Side-chain replacements in a minibinder for a trafficking protein particle complex subunit

The target is a trafficking protein particle complex subunit from Digenea.

Target sequence: MTVYNLYIYGKNGDNLFYREWTPTKQGECPSDNDLKLMRGMLIGLKGFCQKISPLDYEINRFSYVTNTYRLHFYETPTLMKIVLTTDNSCAPMNDELEGIFQIYTKYVSQNPLIKSEGPIKSQVFSEKLDQYVQSLPVFNK

Starting binder sequence: MSLYVEIYYDPDEGVYVARFRPDGEDEAILVVKFREENGEPVPVELETFTDDPDLAEIAERRFEEIVERARRAQ

Modelled complex:
């Protein structure tokens, strides 16, 4: 099972963070267009879920399974969007996405030396994130 | 209850499938099938698998409203 990449978007849709562990293509950093296309897909998928839902619950967690990958989505209580892509055989990763948010909270939000708005520029966050993701059972298994 | 939605496309039926399930559960309590037309979801079918009759009744009633809204937009 393979973990591909991670996107974090702020409440206003700005890309705050990107990390790639296994390239889905060239392995370059995504362009501004790539980030906008992903954001547009997330808005569309969430919008469709809300429109067809026969329940009056806010949809904060979903996944989208394609022939080539599975997209895992979590919107935090602070309206941050955490998006992880994996191979399409991976099980739901809701606990793992919450774990990523906890790392963000601990090493970014609760760190008075780090601005908690705008792009995440914390080397400690990046290192703790890598350690966490690479320790997951689904990583390279 | 915390709900999680799993979405995939079924090429044999030509529809998207959204499975609504409680977090940590394998089985869906609701399944909605829909098509995309002009950037909008057009609902096709609802299936309920919940033992909660109040939830099933609410889901079925709201689904009929969603279907009627989509029909009037055509």
């Amino acid at each position: 099972m393979t973990v591909y990449n991670l996107y974090i978007y702020g409440k206003n849709g700005d890309n705050l963070f990107y990390r790639e562990w296994t390239p889905t293509k060239q392995g370059e950093c995504p362009s501004d267009n790539d980030l906008k296309l992903m954001r547009g897909m997330l808005i569309g998928l969430k919008g469709f879920c809300q429109k067809i839902s026969p329940l009056d619950y806010e949809i904060n967690r979903f996944s989208y399974v394609t022939n080539t990958y599975r997209l895992h989505f979590y919107e935090t209580p602070t309206l941050m969007k955490i998006v992880l892509t994996t191979d399409n055989s991976c099980a739901p990763m809701n606990d793992e996405l919450e774990g990523i948010f906890q790392i963000y909270t601990k090493y970014v939000s609760q760190n008075p030396l780090i601005k908690s708005e705008g792009p995440i520029k914390s080397q400690v966050f990046s290192e703790k994130l890598d350690q966490y993701v690479q320790s997951l059972p689904v990583f390279n298994k | 209850m915390s709900l999680y939605v799993e979405i995939y496309y079924d090429p044999d039926e030509g529809v998207y499938v959204a499975r609504f399930r409680p977090d940590g559960e394998d089985e869906a309590i609701l399944v909605v099938k829909f098509r995309e037309e002009n950037g909008e979801p057009v609902p096709v079918e609802l299936e309920t698998f919940t033992d909660d009759p109040d939830l099933a009744e609410i889901a079925e009633r709201r689904f009929e409203e969603i279907v009627e809204r989509a029909r009037r937009a055509q």

All structures and effects reported here are computed predictions, not measurements.

The first variant is Val5→Asp + Ile66→Leu. In the binder's first strand, Val5 packs against target Cys49 and Ile59, while helical Ile66 touches target Ile52. The prediction is a large loss in affinity. Leu66 keeps its contact, and Asp5 retains the backbone hydrogen bonds to target Arg61 and Ser63, but it exchanges the old packing for contacts with target Tyr57 and Phe62. Placing a charge in a nonpolar site is the likely cost. The starting design remains the parent.

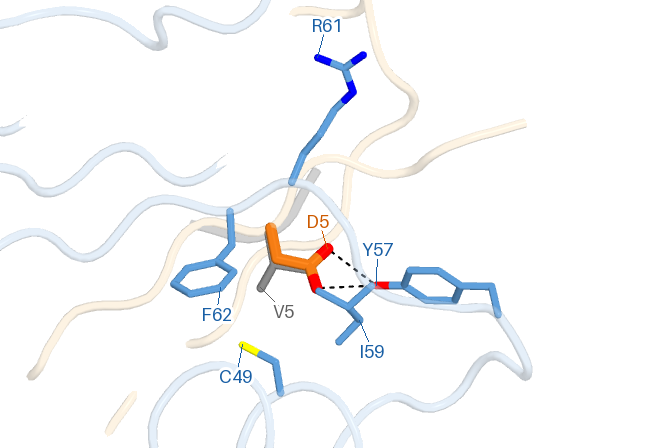
Val5→Asp near target Cys49, Tyr57 and Ile59, with the old side chain gray, the new one orange and target residues blue. These views use one predicted model apiece and draw its polar contacts as dashes; the text follows the consensus of the predictions, so the two can differ.

Leu3→Glu + Val32→Ile alters a loop residue resting on target Tyr57 and a third-strand residue against target Ile52 and Pro54. Versus the parent, this variant is predicted to be the weaker binder. Ile32 preserves both contacts, whereas Glu3 leaves Tyr57, whose ring probably prefers a nonpolar neighbor.

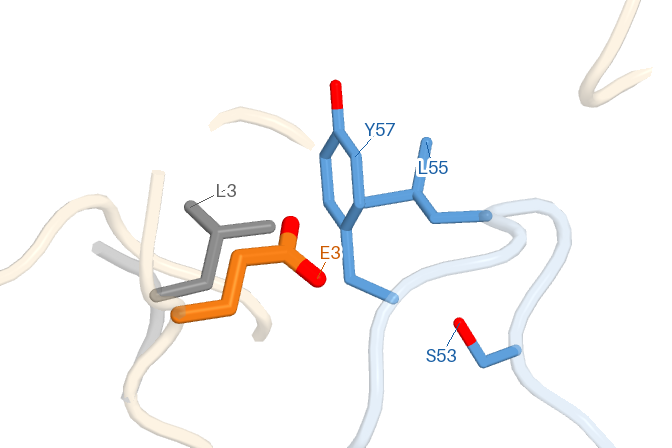
Leu3→Glu near target Leu55 and Tyr57.

Glu6→Tyr + Ile7→Arg changes the first strand, where Glu6 forms a salt bridge with target Arg70 and Ile7 packs on target Cys49 and Tyr64. Should it be adopted, the target is expected to be held far more weakly. No reliable pose emerges, so new contacts are unknown. Losing an ion pair while forcing a charge into a nonpolar site could explain this.

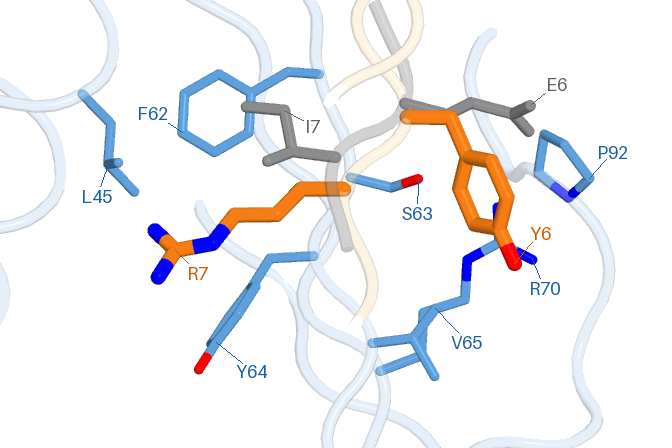
Glu6→Tyr + Ile7→Arg near target Tyr64, Val65 and Arg70.

In Phe34→Trp + Ile58→Met + Ile66→Ala, the original Phe34, in the third strand, and Ile66 both touch target Ile52, while helical Ile58 grazes target Pro54. The computed result is essentially no change in affinity. Trp34 and Met58 only brush the target, and Ala66 loses contact, which suggests that Ile66 is dispensable. The parent is kept.

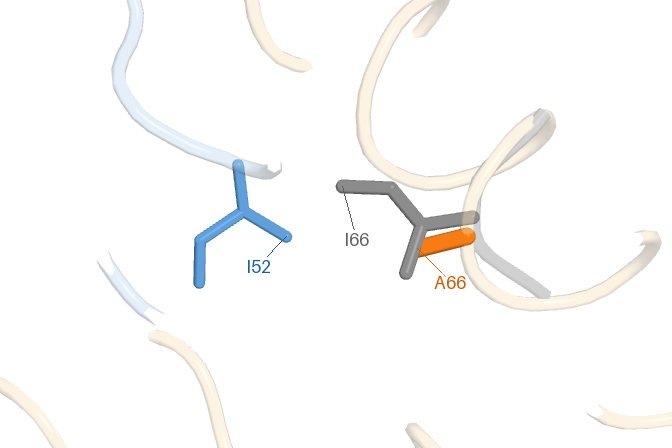
Ile66→Ala near target Ile52, with the old binder laid onto the new pose.

Glu6→Phe + Ile7→Ala + Pro41→Val again replaces the partners of target Arg70, Cys49 and Tyr64, along with a fourth-strand proline lying against target Phe48, Lys51 and Ile52. This variant is predicted to be much the weaker binder. Again no pose is dependable. Both variants altering positions 6 and 7 together fare badly, pointing to that pair without distinguishing its members.

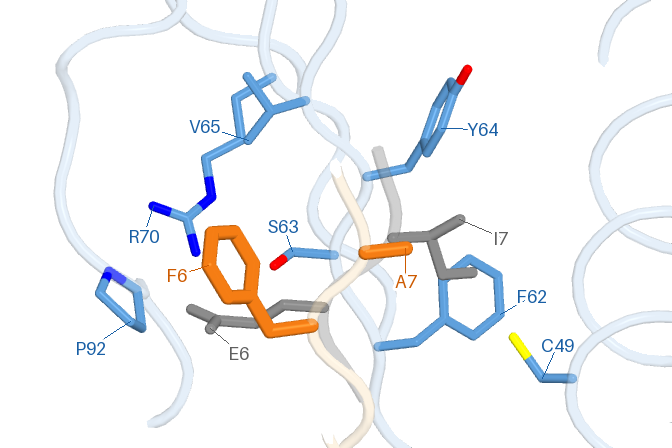
Glu6→Phe + Ile7→Ala near target Cys49, Tyr64 and Arg70.

Glu36→Met + Phe63→Tyr replaces a third-strand residue touching target Phe48 and a helix residue at the edge of target Pro54. With these replacements, the target is expected to be held more weakly. Neither new side chain makes a lasting contact, and binder Ile7 shifts from target Cys49 to Leu45. A small change in seating may be responsible.

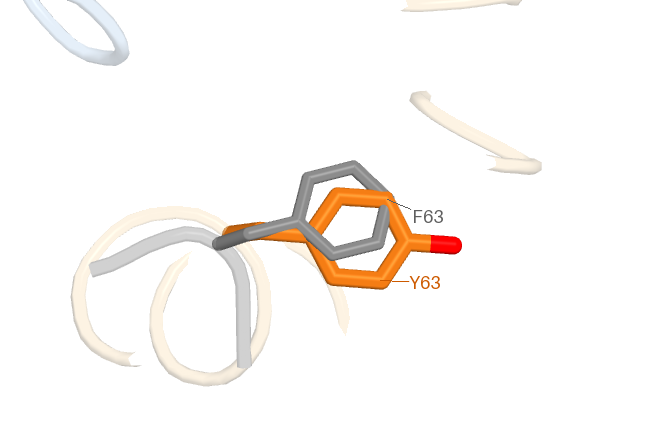
Phe63→Tyr, with the old binder laid onto the new pose and no target residue near enough to draw.

Val5→Asp + Tyr8→Phe + Glu36→Lys revisits the valine against target Cys49 and Ile59, with Tyr8 grazing target Val65 and Glu36 touching target Phe48. A large loss in affinity is predicted. Phe8 settles onto Val65, but Lys36 has no stable partner, and Asp5 loses the valine's packing and its backbone pairing with target Arg61. The aspartate is again the main suspect.

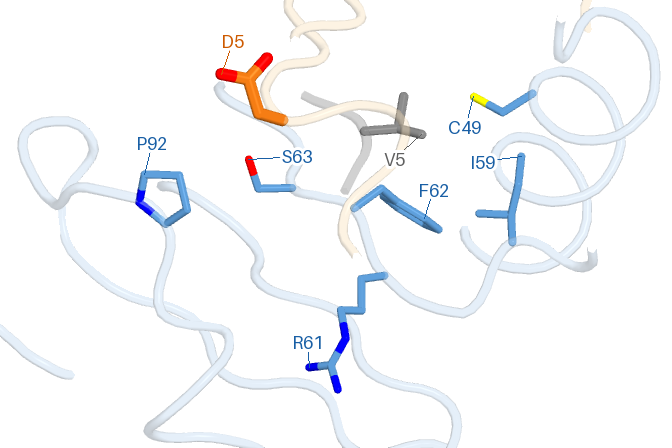
Val5→Asp near target Cys49, Ile59, Arg61 and Ser63.

Val5→Trp + Phe34→Tyr enlarges the same valine and adds a hydroxyl to the ring touching target Ile52. Against the parent, the variant is modelled as a far weaker binder. Tyr34 moves to target Phe48. Trp5 keeps the valine's side-chain contacts and adds target Ile52 and Ser53, yet loses the backbone bond to target Arg61. Its bulk probably pries the paired strands apart, so more contact need not mean a better fit.

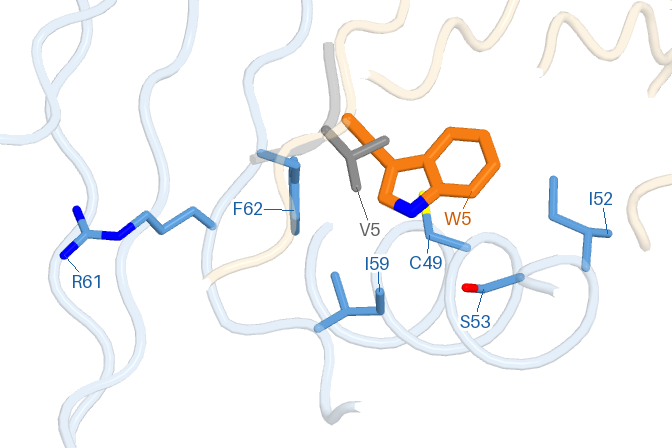
Val5→Trp near target Cys49, Ile52, Ile59 and Arg61.

Tyr4→Leu + Val5→Trp also replaces the valine's neighbor, which lies across target Arg61, Phe62, Ser63, Pro92 and Asn94 and hydrogen-bonds to target Ser63 and Arg70. If it is adopted, the predicted hold on the target is far weaker. Leu4 retains only Pro92, and Trp5 again loses the backbone bond to Arg61. Since the other Trp5 variant also fares badly, the tyrosine's own contribution is uncertain.

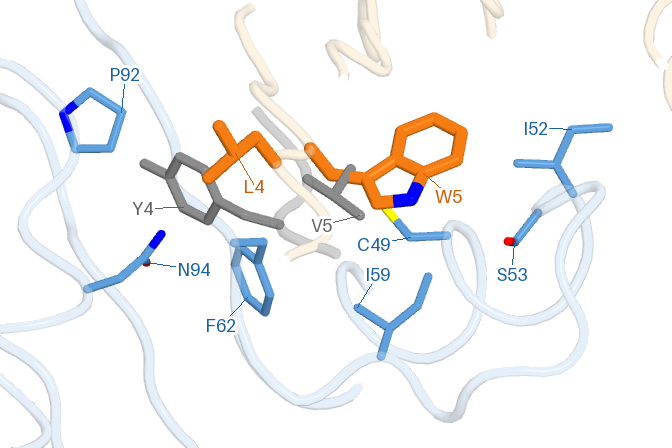
Tyr4→Leu + Val5→Trp near target Cys49, Ile59, Phe62 and Pro92.

Phe20→His + Glu40→Val changes a second-strand ring against target Ser53 and Pro54 and a fourth-strand salt bridge to target Lys51. Predicted affinity is about unchanged, and the parent stays. His20 touches target Leu55 and hydrogen-bonds to target Tyr57, while Val40 gives up the salt bridge. Either that ion pair is worth little or the histidine compensates.

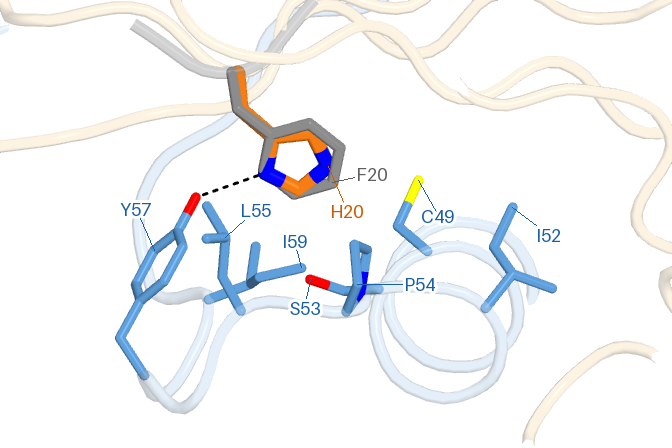
Phe20→His near target Ser53, Pro54, Leu55 and Tyr57.

Glu6→Asp + Phe34→Trp + Glu40→Asp shortens the acids paired with target Arg70 and Lys51 and enlarges the ring on target Ile52. This variant is predicted to bind about as well as the parent, which is retained. Asp6 still reaches Arg70, but Asp40 loses Lys51. Trp34 spans target Phe48, Cys49 and Ile52, a gain perhaps offset by binder Tyr4 losing its hydrogen bonds.

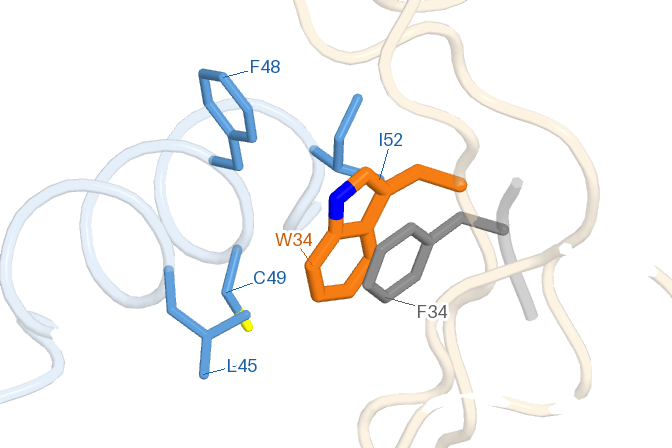
Phe34→Trp near target Phe48, Cys49 and Ile52.

Asp23→Pro + Ile58→Thr replaces a loop residue, salt-bridged to target Arg61 and hydrogen-bonded to target Asn94, and the helix residue grazing target Pro54. Should it be adopted, a weaker hold is expected. Thr58 packs on Pro54, but Pro23 makes no persistent contact. The lost polar interactions may matter, as may the constraint proline places on the loop.

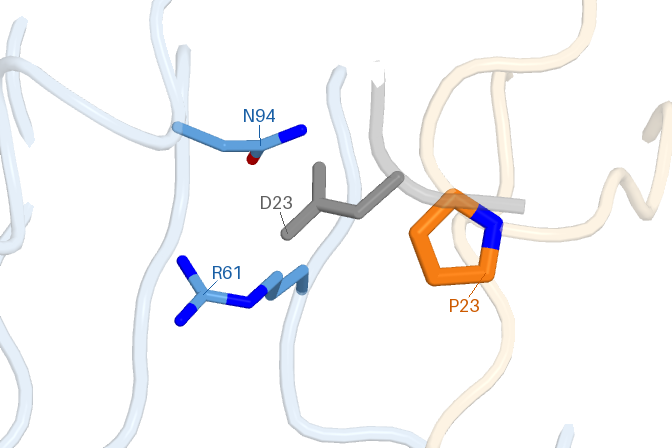
Asp23→Pro near target Arg61 and Asn94.

Leu3→Pro + Phe34→Trp + Ile58→Met changes residues touching target Tyr57, Ile52 and, marginally, Pro54. The prediction is a gain in affinity, and this variant becomes the parent. Pro3 touches target Leu55 as well as Tyr57, Trp34 covers target Phe48, Cys49 and Ile52, and Met58 stays peripheral. Broader nonpolar packing is the likely reason. Trp34 and Met58 appeared earlier without a net gain, so the benefit may depend on Pro3 or on the combination.

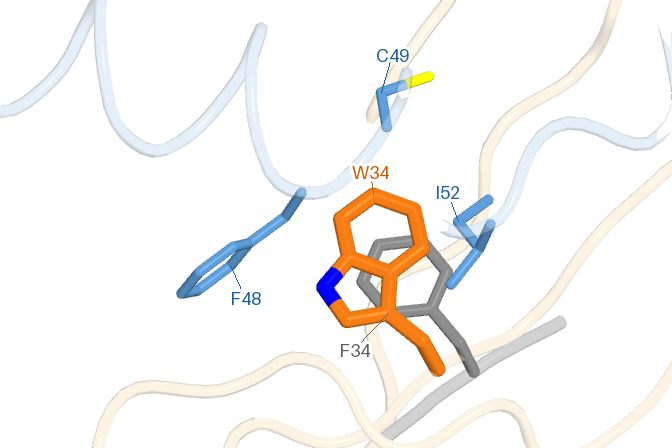
Phe34→Trp beside target Phe48, Cys49 and Ile52.

Tyr8→Leu + Asp23→Glu + Pro41→Ala is made on the new parent, where Tyr8 packs on target Val65, Asp23 only skims target Asn94, and Pro41 touches target Phe48, Lys51 and Ile52. The variant is predicted to be the weaker binder. Leu8 barely reaches the target, Glu23 has no steady partner, and Ala41 keeps only Phe48. The smaller side chains at 8 and 41 probably leave surface uncovered.

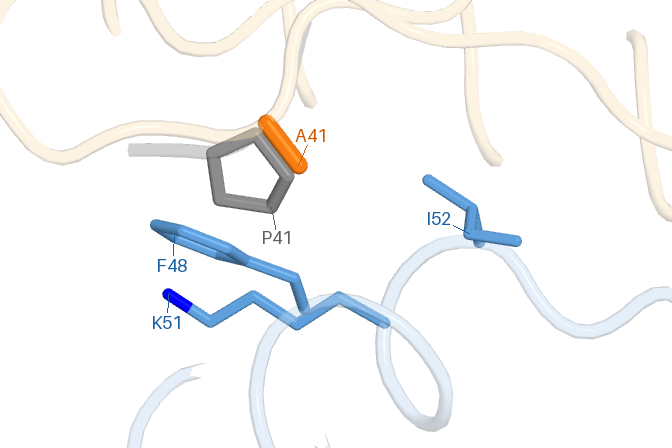
Pro41→Ala near target Phe48, Lys51 and Ile52.

Met1→Asn + Asp26→Glu + Leu30→Thr alters two loop residues with little or no target contact and a third-strand leucine against target Pro54 and Leu55. With it, the target is expected to be held far more weakly. Asn1 and Glu26 make no stable contact, while Thr30 and binder Phe20 both lose target Leu55. Exposing that leucine is a plausible cause, though other variants lose the Leu30 contact with it at smaller cost.

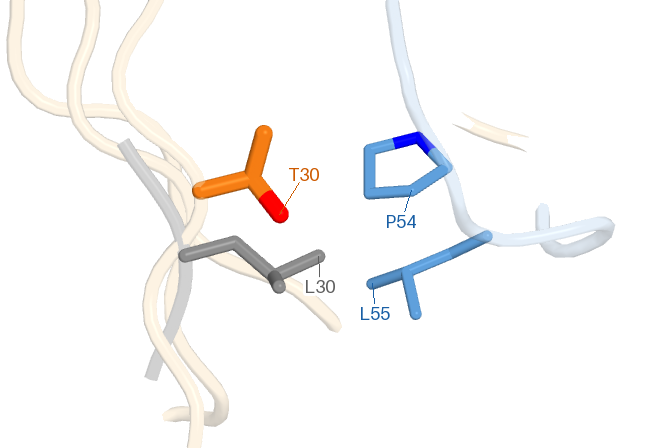
Leu30→Thr near target Pro54 and Leu55.

Phe20→Tyr + Asp23→Glu changes the ring now against target Ser53 and Leu55 and the aspartate skimming target Asn94. The computed outcome is a loss in affinity. Tyr20 keeps only Ser53, suggesting that its hydroxyl is poorly accommodated. Glu23 again finds no partner and may share responsibility.

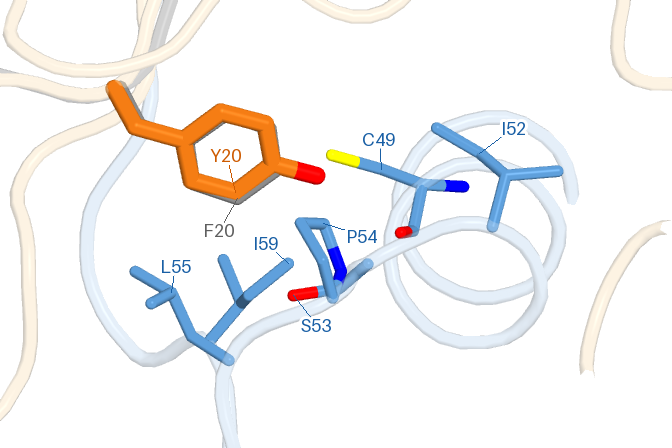
Phe20→Tyr near target Ser53, Pro54 and Leu55.

Phe20→His + Arg62→Gln replaces that ring and a helix arginine that packs on target Pro54 and forms a salt bridge with target Asp56. Versus the parent, this variant is predicted to be the stronger binder, and it is carried forward. His20 keeps Ser53 and Leu55, and Gln62 keeps Pro54 while hydrogen-bonding to Asp56. Binder Val32 regains Pro54, and binder Arg21 no longer sits near the like charge of target Arg70. These adjustments may explain the gain, but neither replacement is tested alone.

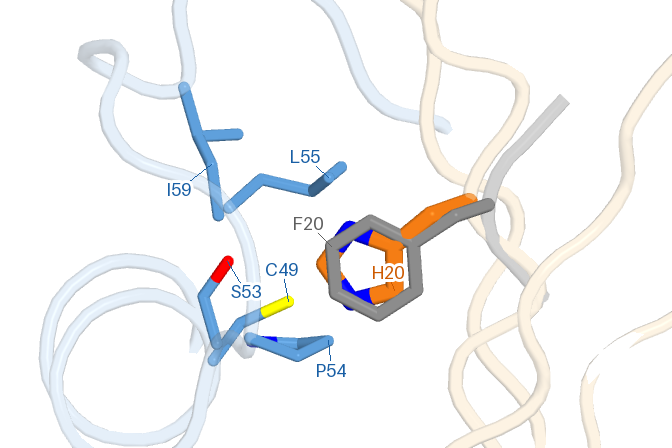
Phe20→His near target Ser53, Pro54 and Leu55.

This variant is the best design overall, differing from the start by Leu3→Pro + Phe20→His + Phe34→Trp + Ile58→Met + Arg62→Gln. Its interface is modelled with confidence.

Final binder sequence: MSPYVEIYYDPDEGVYVARHRPDGEDEAILVVKWREENGEPVPVELETFTDDPDLAEMAERQFEEIVERARRAQ

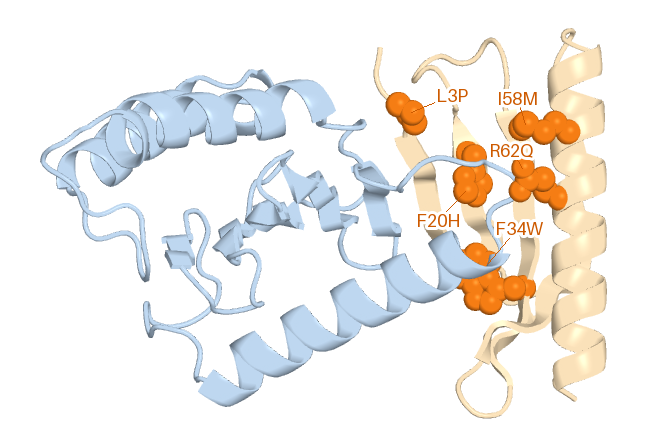
The final complex, with the target pale blue, the binder pale orange and side chains that differ from the start as orange spheres.

The predictions favor a binder whose first strand pairs with the target strand from Arg61 to Val65. That binder strand is best served by tyrosine at 4, compact valine at 5, an acid at 6 facing target Arg70, and isoleucine at 7. Target Phe48, Cys49 and Ile52 favor nonpolar cover, supplied by binder Trp34 and Pro41. The target loop from Ser53 to Tyr57 suits binder Pro3, His20, Leu30, Val32 and Gln62, which offer close packing and a neutral hydrogen bond. Binder positions 40 and 66 appear more tolerant.

Although every replacement is tested in combination, the predictions argue against charge or bulk at binder position 5, charge at 3 or 7, tyrosine at 20, and smaller side chains at 30 and 41. Added contact appears worthwhile only while the strand pairing stays intact.